The target was the Microcin J25-processing protein McjB C-terminal domain-containing protein from Frankiaceae.

Target sequence: MVAVPVVAVARGLTRLPPRRLRRVMEMLAAGTRPAGYGQTLAAMEAVTAVSRTCRGQAGCLPRAVATALFCRVSGRWPTWRTGVRVAGSFAAHAWVEADGLTVGESFPPDAFRPVITVRSRPRGRVRSR

Starting nanobody, numbered sequentially along the chain: QLQLVESGGGLVQPGGSLRLSCEASGSIFSIFAMAWYRQAPGKQRELVAWITSDGDTGYADSVKGRFTISRDNAKNTVYLQMNSLRPEDTAIYYCAAVVMRDYSFHNHWGKGTPVTVSS

Folding the sequences together gives this model.
Amino acid sequence: MVAVPVVAVARGLTRLPPRRLRRVMEMLAAGTRPAGYGQTLAAMEAVTAVSRTCRGQAGCLPRAVATALFCRVSGRWPTWRTGVRVAGSFAAHAWVEADGLTVGESFPPDAFRPVITVRSRPRGRVRSR
Amino acid sequence: QLQLVESGGGLVQPGGSLRLSCEASGSIFSIFAMAWYRQAPGKQRELVAWITSDGDTGYADSVKGRFTISRDNAKNTVYLQMNSLRPEDTAIYYCAAVVMRDYSFHNHWGKGTPVTVSS
Repeated sequence: MVAVPVVAVARGLTRLPPRRLRRVMEMLAAGTRPAGYGQTLAAMEAVTAVSRTCRGQAGCLPRAVATALFCRVSGRWPTWRTGVRVAGSFAAHAWVEADGLTVGESFPPDAFRPVITVRSRPRGRVRSR
Repeated sequence: QLQLVESGGGLVQPGGSLRLSCEASGSIFSIFAMAWYRQAPGKQRELVAWITSDGDTGYADSVKGRFTISRDNAKNTVYLQMNSLRPEDTAIYYCAAVVMRDYSFHNHWGKGTPVTVSS
């Protein structure tokens, strides 16, 4: 049931202006280790199971935010991205990547040009530990 | 309630320059990215250049080195400086914005400004 409060927080975050959302996601990625593909897919399945807002094409933003937050609970972070479609109609999309792969999305690899990327960031300098 | 108004289009000779402007008003803080698209007669609308609220930019290969997108945050205006214009740049140029609203991305388009590059 961790997914329910995670989705609630994600819905709140998606109301923020884009610049502030980016900053919050960057803060949340600090002090984490990368999430693996299987963990990230399970997180995505958990959040879509409890929330219609996270389902479908129109739900990409809250889904990607909620998936990253779910991984964050266990100290992990998938690469979180937003981007724009470079051909055809103007569109934006949000998604997560793990182990170099897009997780749970069906679009071709170069359908969207990344605009914002938030990667896992470990704490502090390794030498000083 | 976001509104986008383009200006700066017109007739220019090959090799010439134009600067397009797009002024945004209304719900501007919800803008995720702004872009210029163009549509030549009989062709699909294509992305020309884009800029994010953080100032990151990108360009279609066909215009790299000739066109520059920039933003004046104080005026909420995005510009497209078009240099070394060619007849194939002839099109209606549209300002576009993607906004984040209601848990989703939404597109807004300006009316377009025509650019003709001709002798």

Every structure and outcome here was a computed prediction, and nothing was measured in a laboratory.

## Design 1

W50I+F105Q was predicted to weaken binding relative to the starting nanobody. In CDR3, F105 had packed against target C60, L61, A92, H93 and A94, a largely nonpolar patch where polar glutamine found no lasting contact. In CDR2, I50 met target V84 instead of R113 and V115, and the pose shifted.

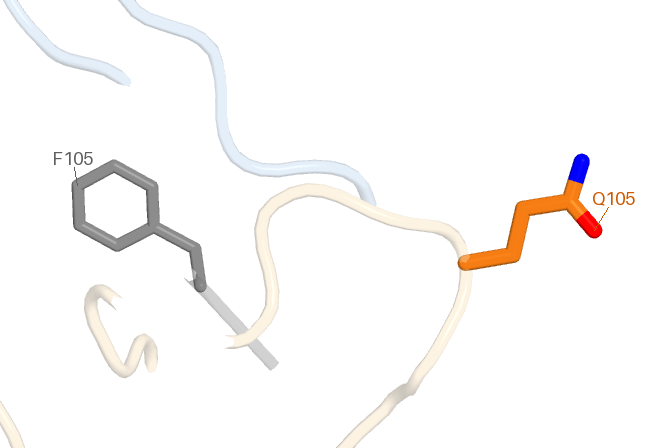
F105Q, with the old binder overlaid on the new pose, has the old side chain in gray and the new in orange, while target residues, blue elsewhere, are too distant to draw. Each close-up shows one of several predicted models, with close polar atoms joined by dashes; the text goes by what most predictions agree on, which may be fewer bonds.

## Design 2

W50M+A97W left predicted binding about unchanged, so the start remained the running best. Methionine kept tryptophan's contacts with target R113 and V115, suggesting that a flexible nonpolar chain could serve there. Binder position 97 only grazed target F90 before and after.

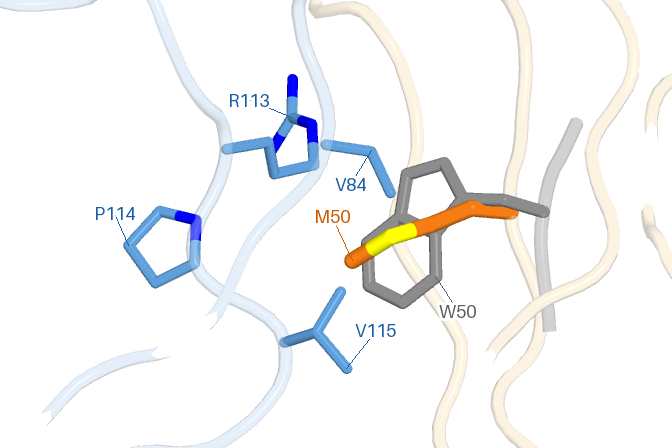
W50M is shown beside target V84, R113, P114 and V115.

## Design 3

T52R+F105D was predicted to weaken binding greatly, and the binder could not be placed reliably. Both replacements put charge against nonpolar surface, arginine by target V115 and aspartate by target L61 and A92, where shedding water would probably be costly.

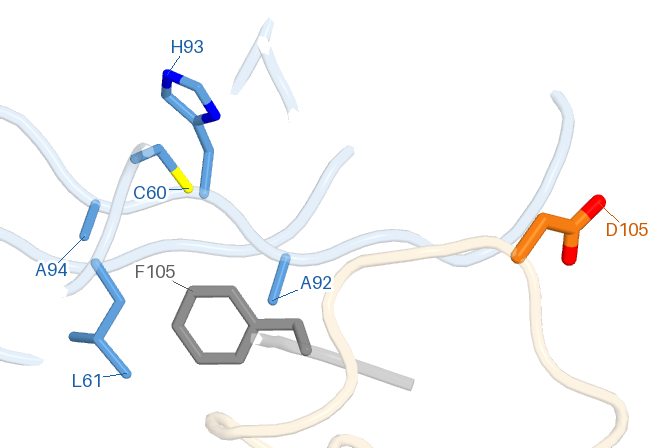
F105D is overlaid on the earlier pose, near target C60, L61 and A92–A94.

## Design 4

With F29I+F105Y, predicted binding weakened. CDR1 position 29 still only brushed target P17 and P18. Tyrosine retained most of the binder's F105 contacts but lost target A94, so its hydroxyl may have fitted poorly, although F29I could also have contributed.

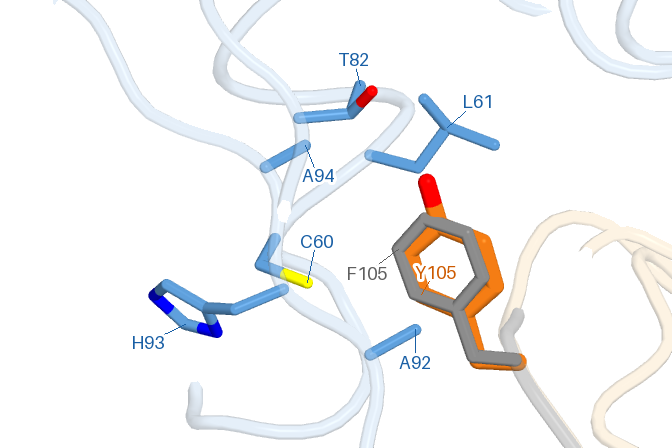
F105Y appears among target C60, L61, T82 and A92–A94.

## Design 5

F32Y+A33D+S104F+N107S sharply weakened predicted binding and left the pose uncertain. In CDR1, F32 had rested against target P18, T82, A92, V115 and I116, mostly nonpolar surroundings that may have disfavored a hydroxyl and a neighboring charge. The CDR3 replacements also put hydrogen bonds to the target backbone at A58 and F90 at risk.

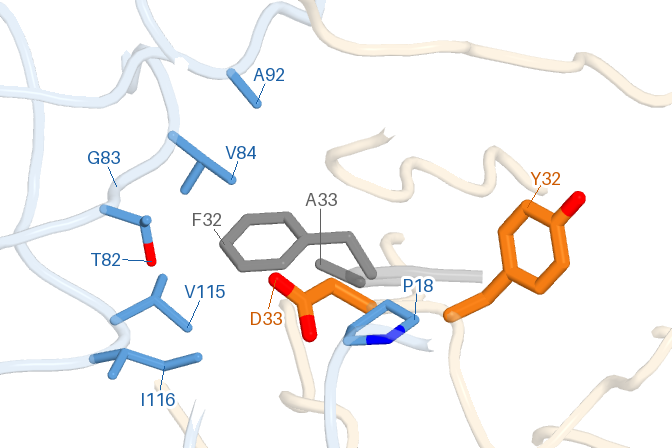
F32Y+A33D is overlaid on the earlier pose, near target P18, V84, A92 and V115.

## Design 6

I31R+F32I+M100F+F105I was predicted to weaken binding severely. It removed aromatic rings from binder positions 32 and 105 and added one where M100 had lain against target P18 and L61. No dependable pose emerged to show which change mattered.

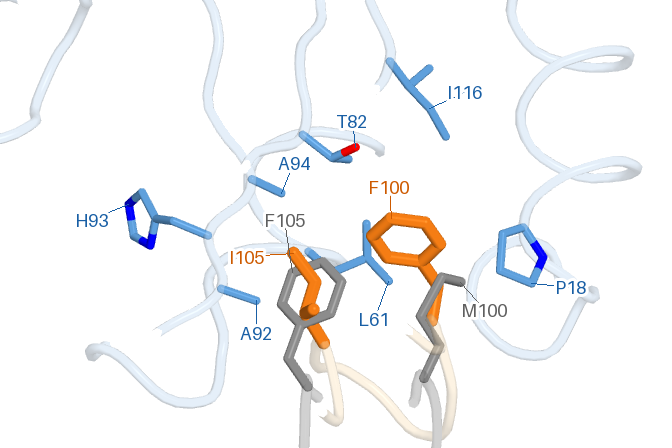
M100F+F105I is shown with target P18, L61 and A92–A94.

## Design 7

For A35K+F105L, predicted binding was much weaker and the pose unresolved. The binder's small A35 had sat against target F90, probably leaving little room for a long, charged lysine. Leucine kept binder position 105 nonpolar but lacked phenylalanine's flat face.

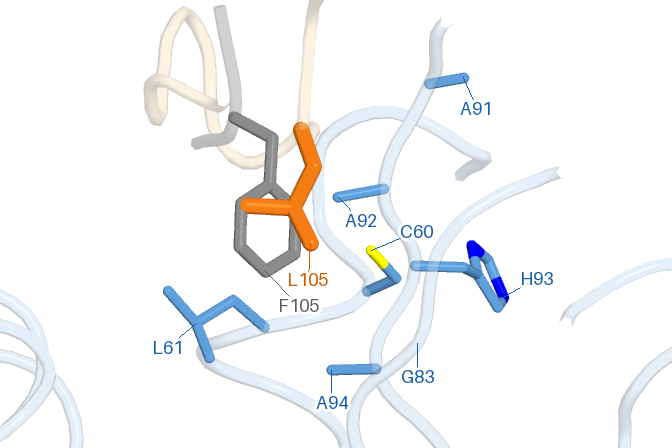
F105L is overlaid on the earlier pose, beside target C60, L61 and A91–A94.

## Design 8

D54P+Y59F made little difference to predicted binding and was not kept. In CDR2, proline gave up aspartate's salt bridges to target R19 and R22 and leaned on target V115, while binder position 59 lost a faint contact with target R113. The salt bridges therefore seemed dispensable, or were offset by new packing.

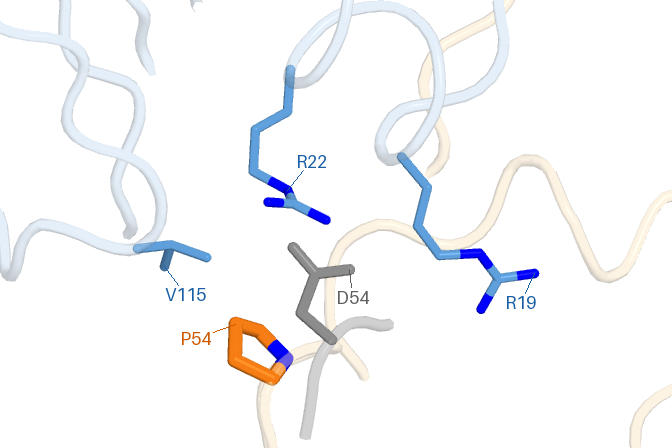
D54P appears with target R19, R22 and V115.

## Design 9

S53R+F105L was predicted to weaken binding greatly, with no trustworthy pose. Binder S53 had hydrogen-bonded to target R19 through its backbone, which arginine could also do, but the like charges may have repelled. Loss of the binder's F105 ring was another plausible cause.

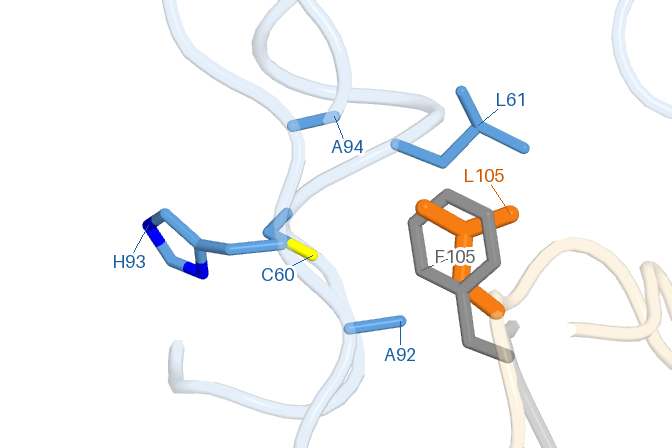
F105L is shown against target C60, L61 and A92–A94.

## Design 10

F32Y+A33V weakened predicted binding substantially, and the binder's placement became uncertain. Both CDR1 side chains grew, one near target P18 and V115 and the other near target V84 and F90. Crowding was a possible explanation, as was burial of the hydroxyl.

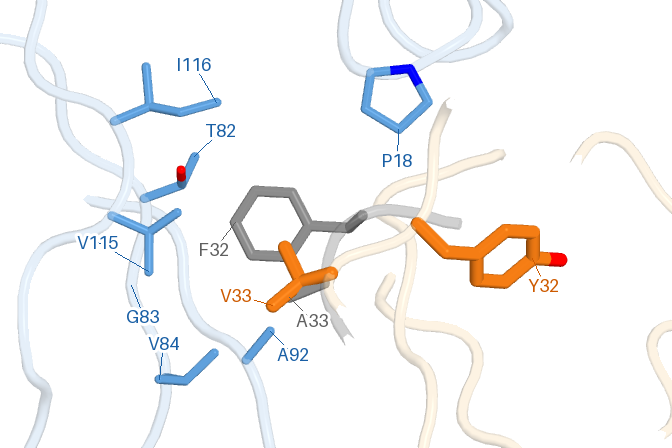
F32Y+A33V is overlaid on the earlier pose, near target P18, T82, V84 and V115.

## Design 11

Under F29I+W50E+S104M+F105I, predicted binding weakened steeply and no reliable pose remained. The binder lost the aromatic surfaces that had met target V115 and L61, along with a serine that had hydrogen-bonded to the backbone of target A58. Their contributions could not be separated.

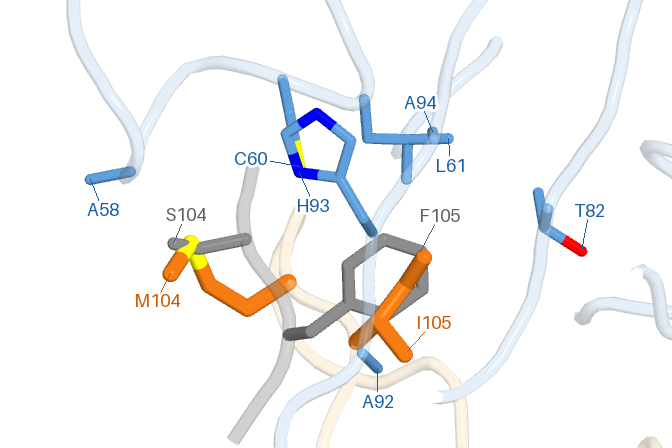
S104M+F105I appears beside target A58, C60, L61 and A92–A94.

## Design 12

F32I+A33G+M34T+M100Q was predicted to strengthen binding and became the running best. Binder I32 packed only against target G83, while Q100 preserved methionine's contacts with target P18 and L61. The pose shifted, bringing the binder's framework L47 onto target S89 and F90 and its W50 onto target V86, at the expense of contacts including the salt bridge to target R22. A slimmer CDR1 may have allowed this reseating, but no single replacement could be credited.

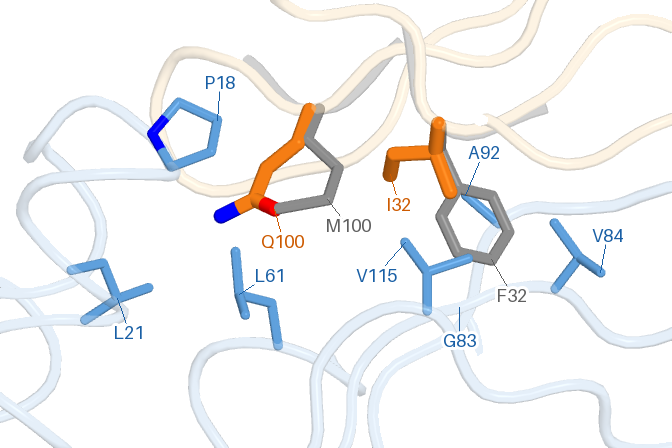
F32I+M100Q is shown near target P18, L61 and G83, with the old binder overlaid on the new pose.

## Design 13

Added to design 12, F29S+S104G strengthened predicted binding and was carried forward. Binder S29 only grazed target P18, and G104 only grazed target T14 and L61. These faint contacts did not explain the gain.

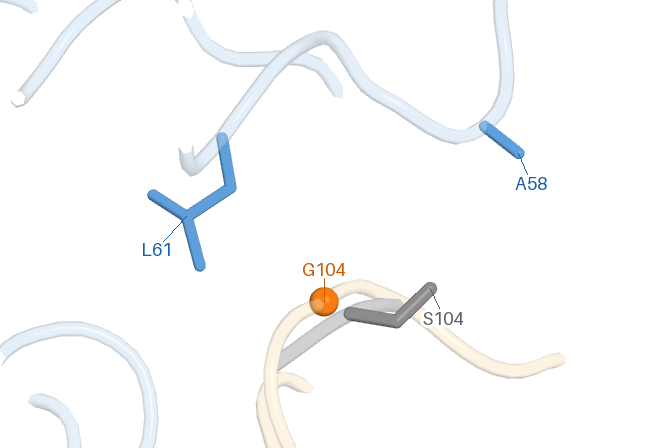
S104G appears near target A58 and L61.

## Design 14

D54K+V98M+Q100M+F105H was predicted to bind far more weakly than design 13. The smaller, more polar histidine met target A91 and A92 but lost target C60, L61, H93 and A94. Binder M98 lost target A92, while M100 left target P18 and K54 stayed on target V115. In the shifted pose, binder Y37 lost its hydrogen bond to the target's F90 backbone, and binder D56 its salt bridge to target R113.

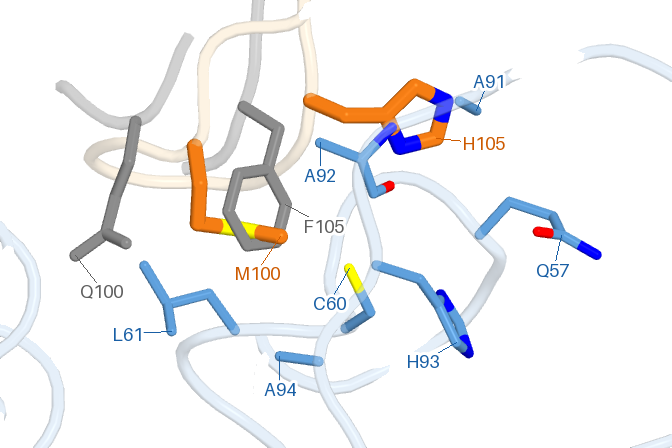
Q100M+F105H is shown with target C60, L61 and A91–A94.

## Design 15

A35L+Y103F greatly weakened predicted binding, leaving the pose undetermined. Leucine may have crowded target F90. Binder Y103 had packed against target R11 and R15 and hydrogen-bonded to the latter, so its missing hydroxyl was another possible cause.

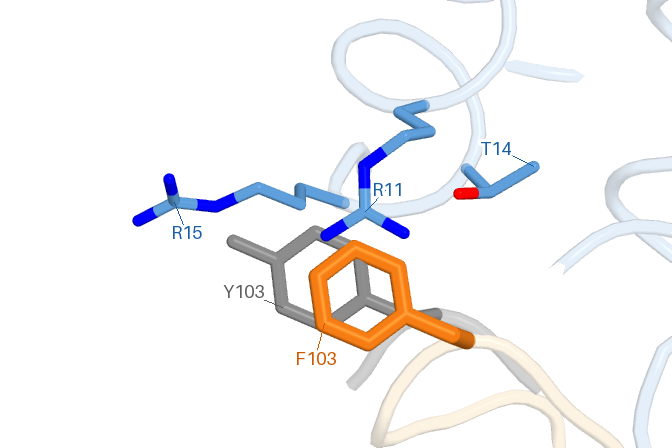
Y103F appears beside target R11, T14 and R15.

## Design 16

V98A+Y103G was predicted to strengthen binding and replaced design 13 as the running best. Alanine still packed against target F90 and A92, while glycine gave up tyrosine's packing and hydrogen bonds around target R11, T14 and R15. Binder Q100 gained a hydrogen bond to the target's L16 backbone, and binder I32 reached target A92, suggesting that a trimmed CDR3 settled more favorably. That tyrosine was dispensable here made A35L the likelier liability in design 15.

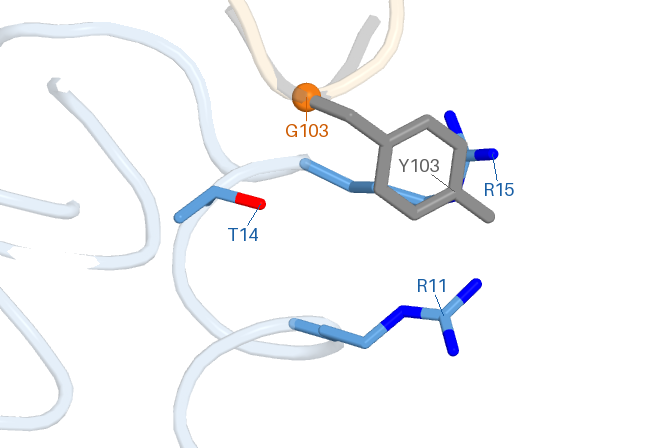
Y103G is shown with target R11, T14 and R15.

## Design 17

Against design 16, T34M+Q100F+R101S+G103F weakened predicted binding. Binder F100 added packing with target L21 and T82 but lost glutamine's hydrogen bond to target L16, while the other replaced residues made little or no contact. That bond may have been worth more than the extra nonpolar surface, though losing glycine could also have altered the loop.

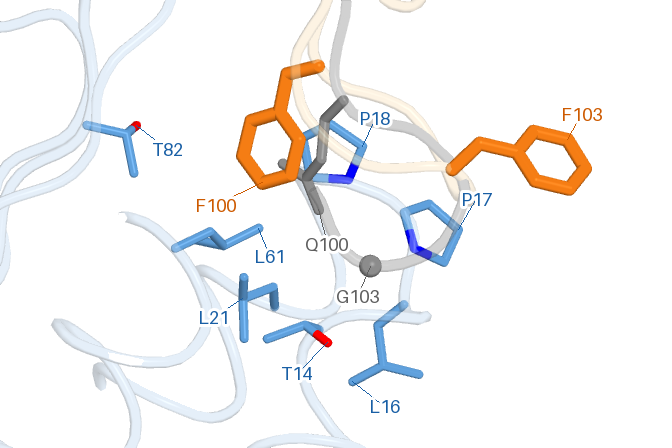
Q100F+G103F appears near target L16, P18, L21, L61 and T82.

## Design 18

G33A+A98P was predicted to weaken binding. Proline kept contact with target A92 but lost target F90, and binder Y37 lost its hydrogen bond to that residue's backbone. Both replacements restricted backbone freedom, which may have disturbed the fit along this target strand.

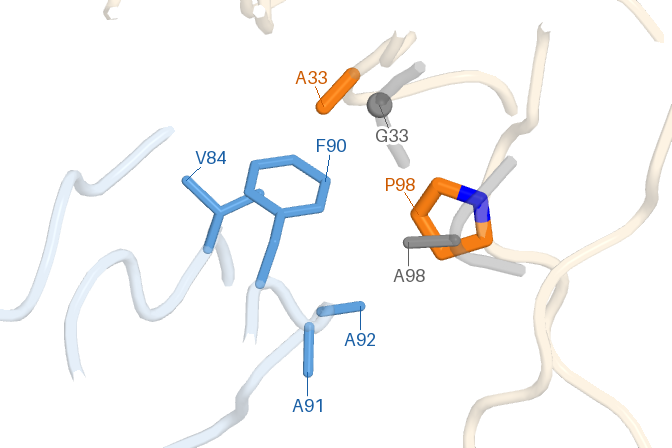
G33A+A98P is shown beside target V84, F90, A91 and A92.

## What the predictions favored

Design 16 was the best overall, with predicted binding far stronger than the start's. It carried F29S+F32I+A33G+M34T+V98A+M100Q+Y103G+S104G.

Final sequence: QLQLVESGGGLVQPGGSLRLSCEASGSISSIIGTAWYRQAPGKQRELVAWITSDGDTGYADSVKGRFTISRDNAKNTVYLQMNSLRPEDTAIYYCAAAVQRDGGFHNHWGKGTPVTVSS

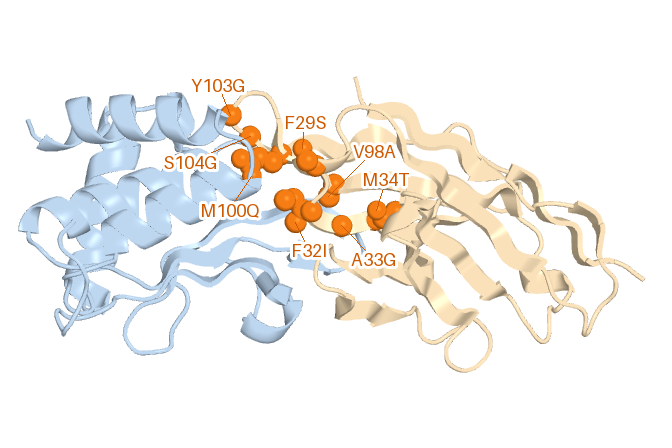
The final complex has the target in pale blue, the binder in pale orange and side chains differing from the start as orange spheres.

The predictions favored phenylalanine at binder position 105, against target C60, L61 and A92–A94. Every design that replaced it fared worse, although each carried other replacements too. Target F90 formed a second center, surrounded by the binder's small A35 and A98 and larger nonpolar L47 and W50, with its backbone hydrogen-bonded by binder Y37 and N107. Around these centers, binder Q100 combined packing with a hydrogen bond to target L16, and binder D56 paired with target R113.

In combination, smaller side chains were favored in the binder's loops, notably isoleucine at 32 and glycine at 33, 103 and 104. Positions 50 and 54 tolerated some change in the starting binder. The predictions disfavored designs that replaced F105, enlarged positions 33 or 35, or put tyrosine at 32, proline at 98 or phenylalanine at 100.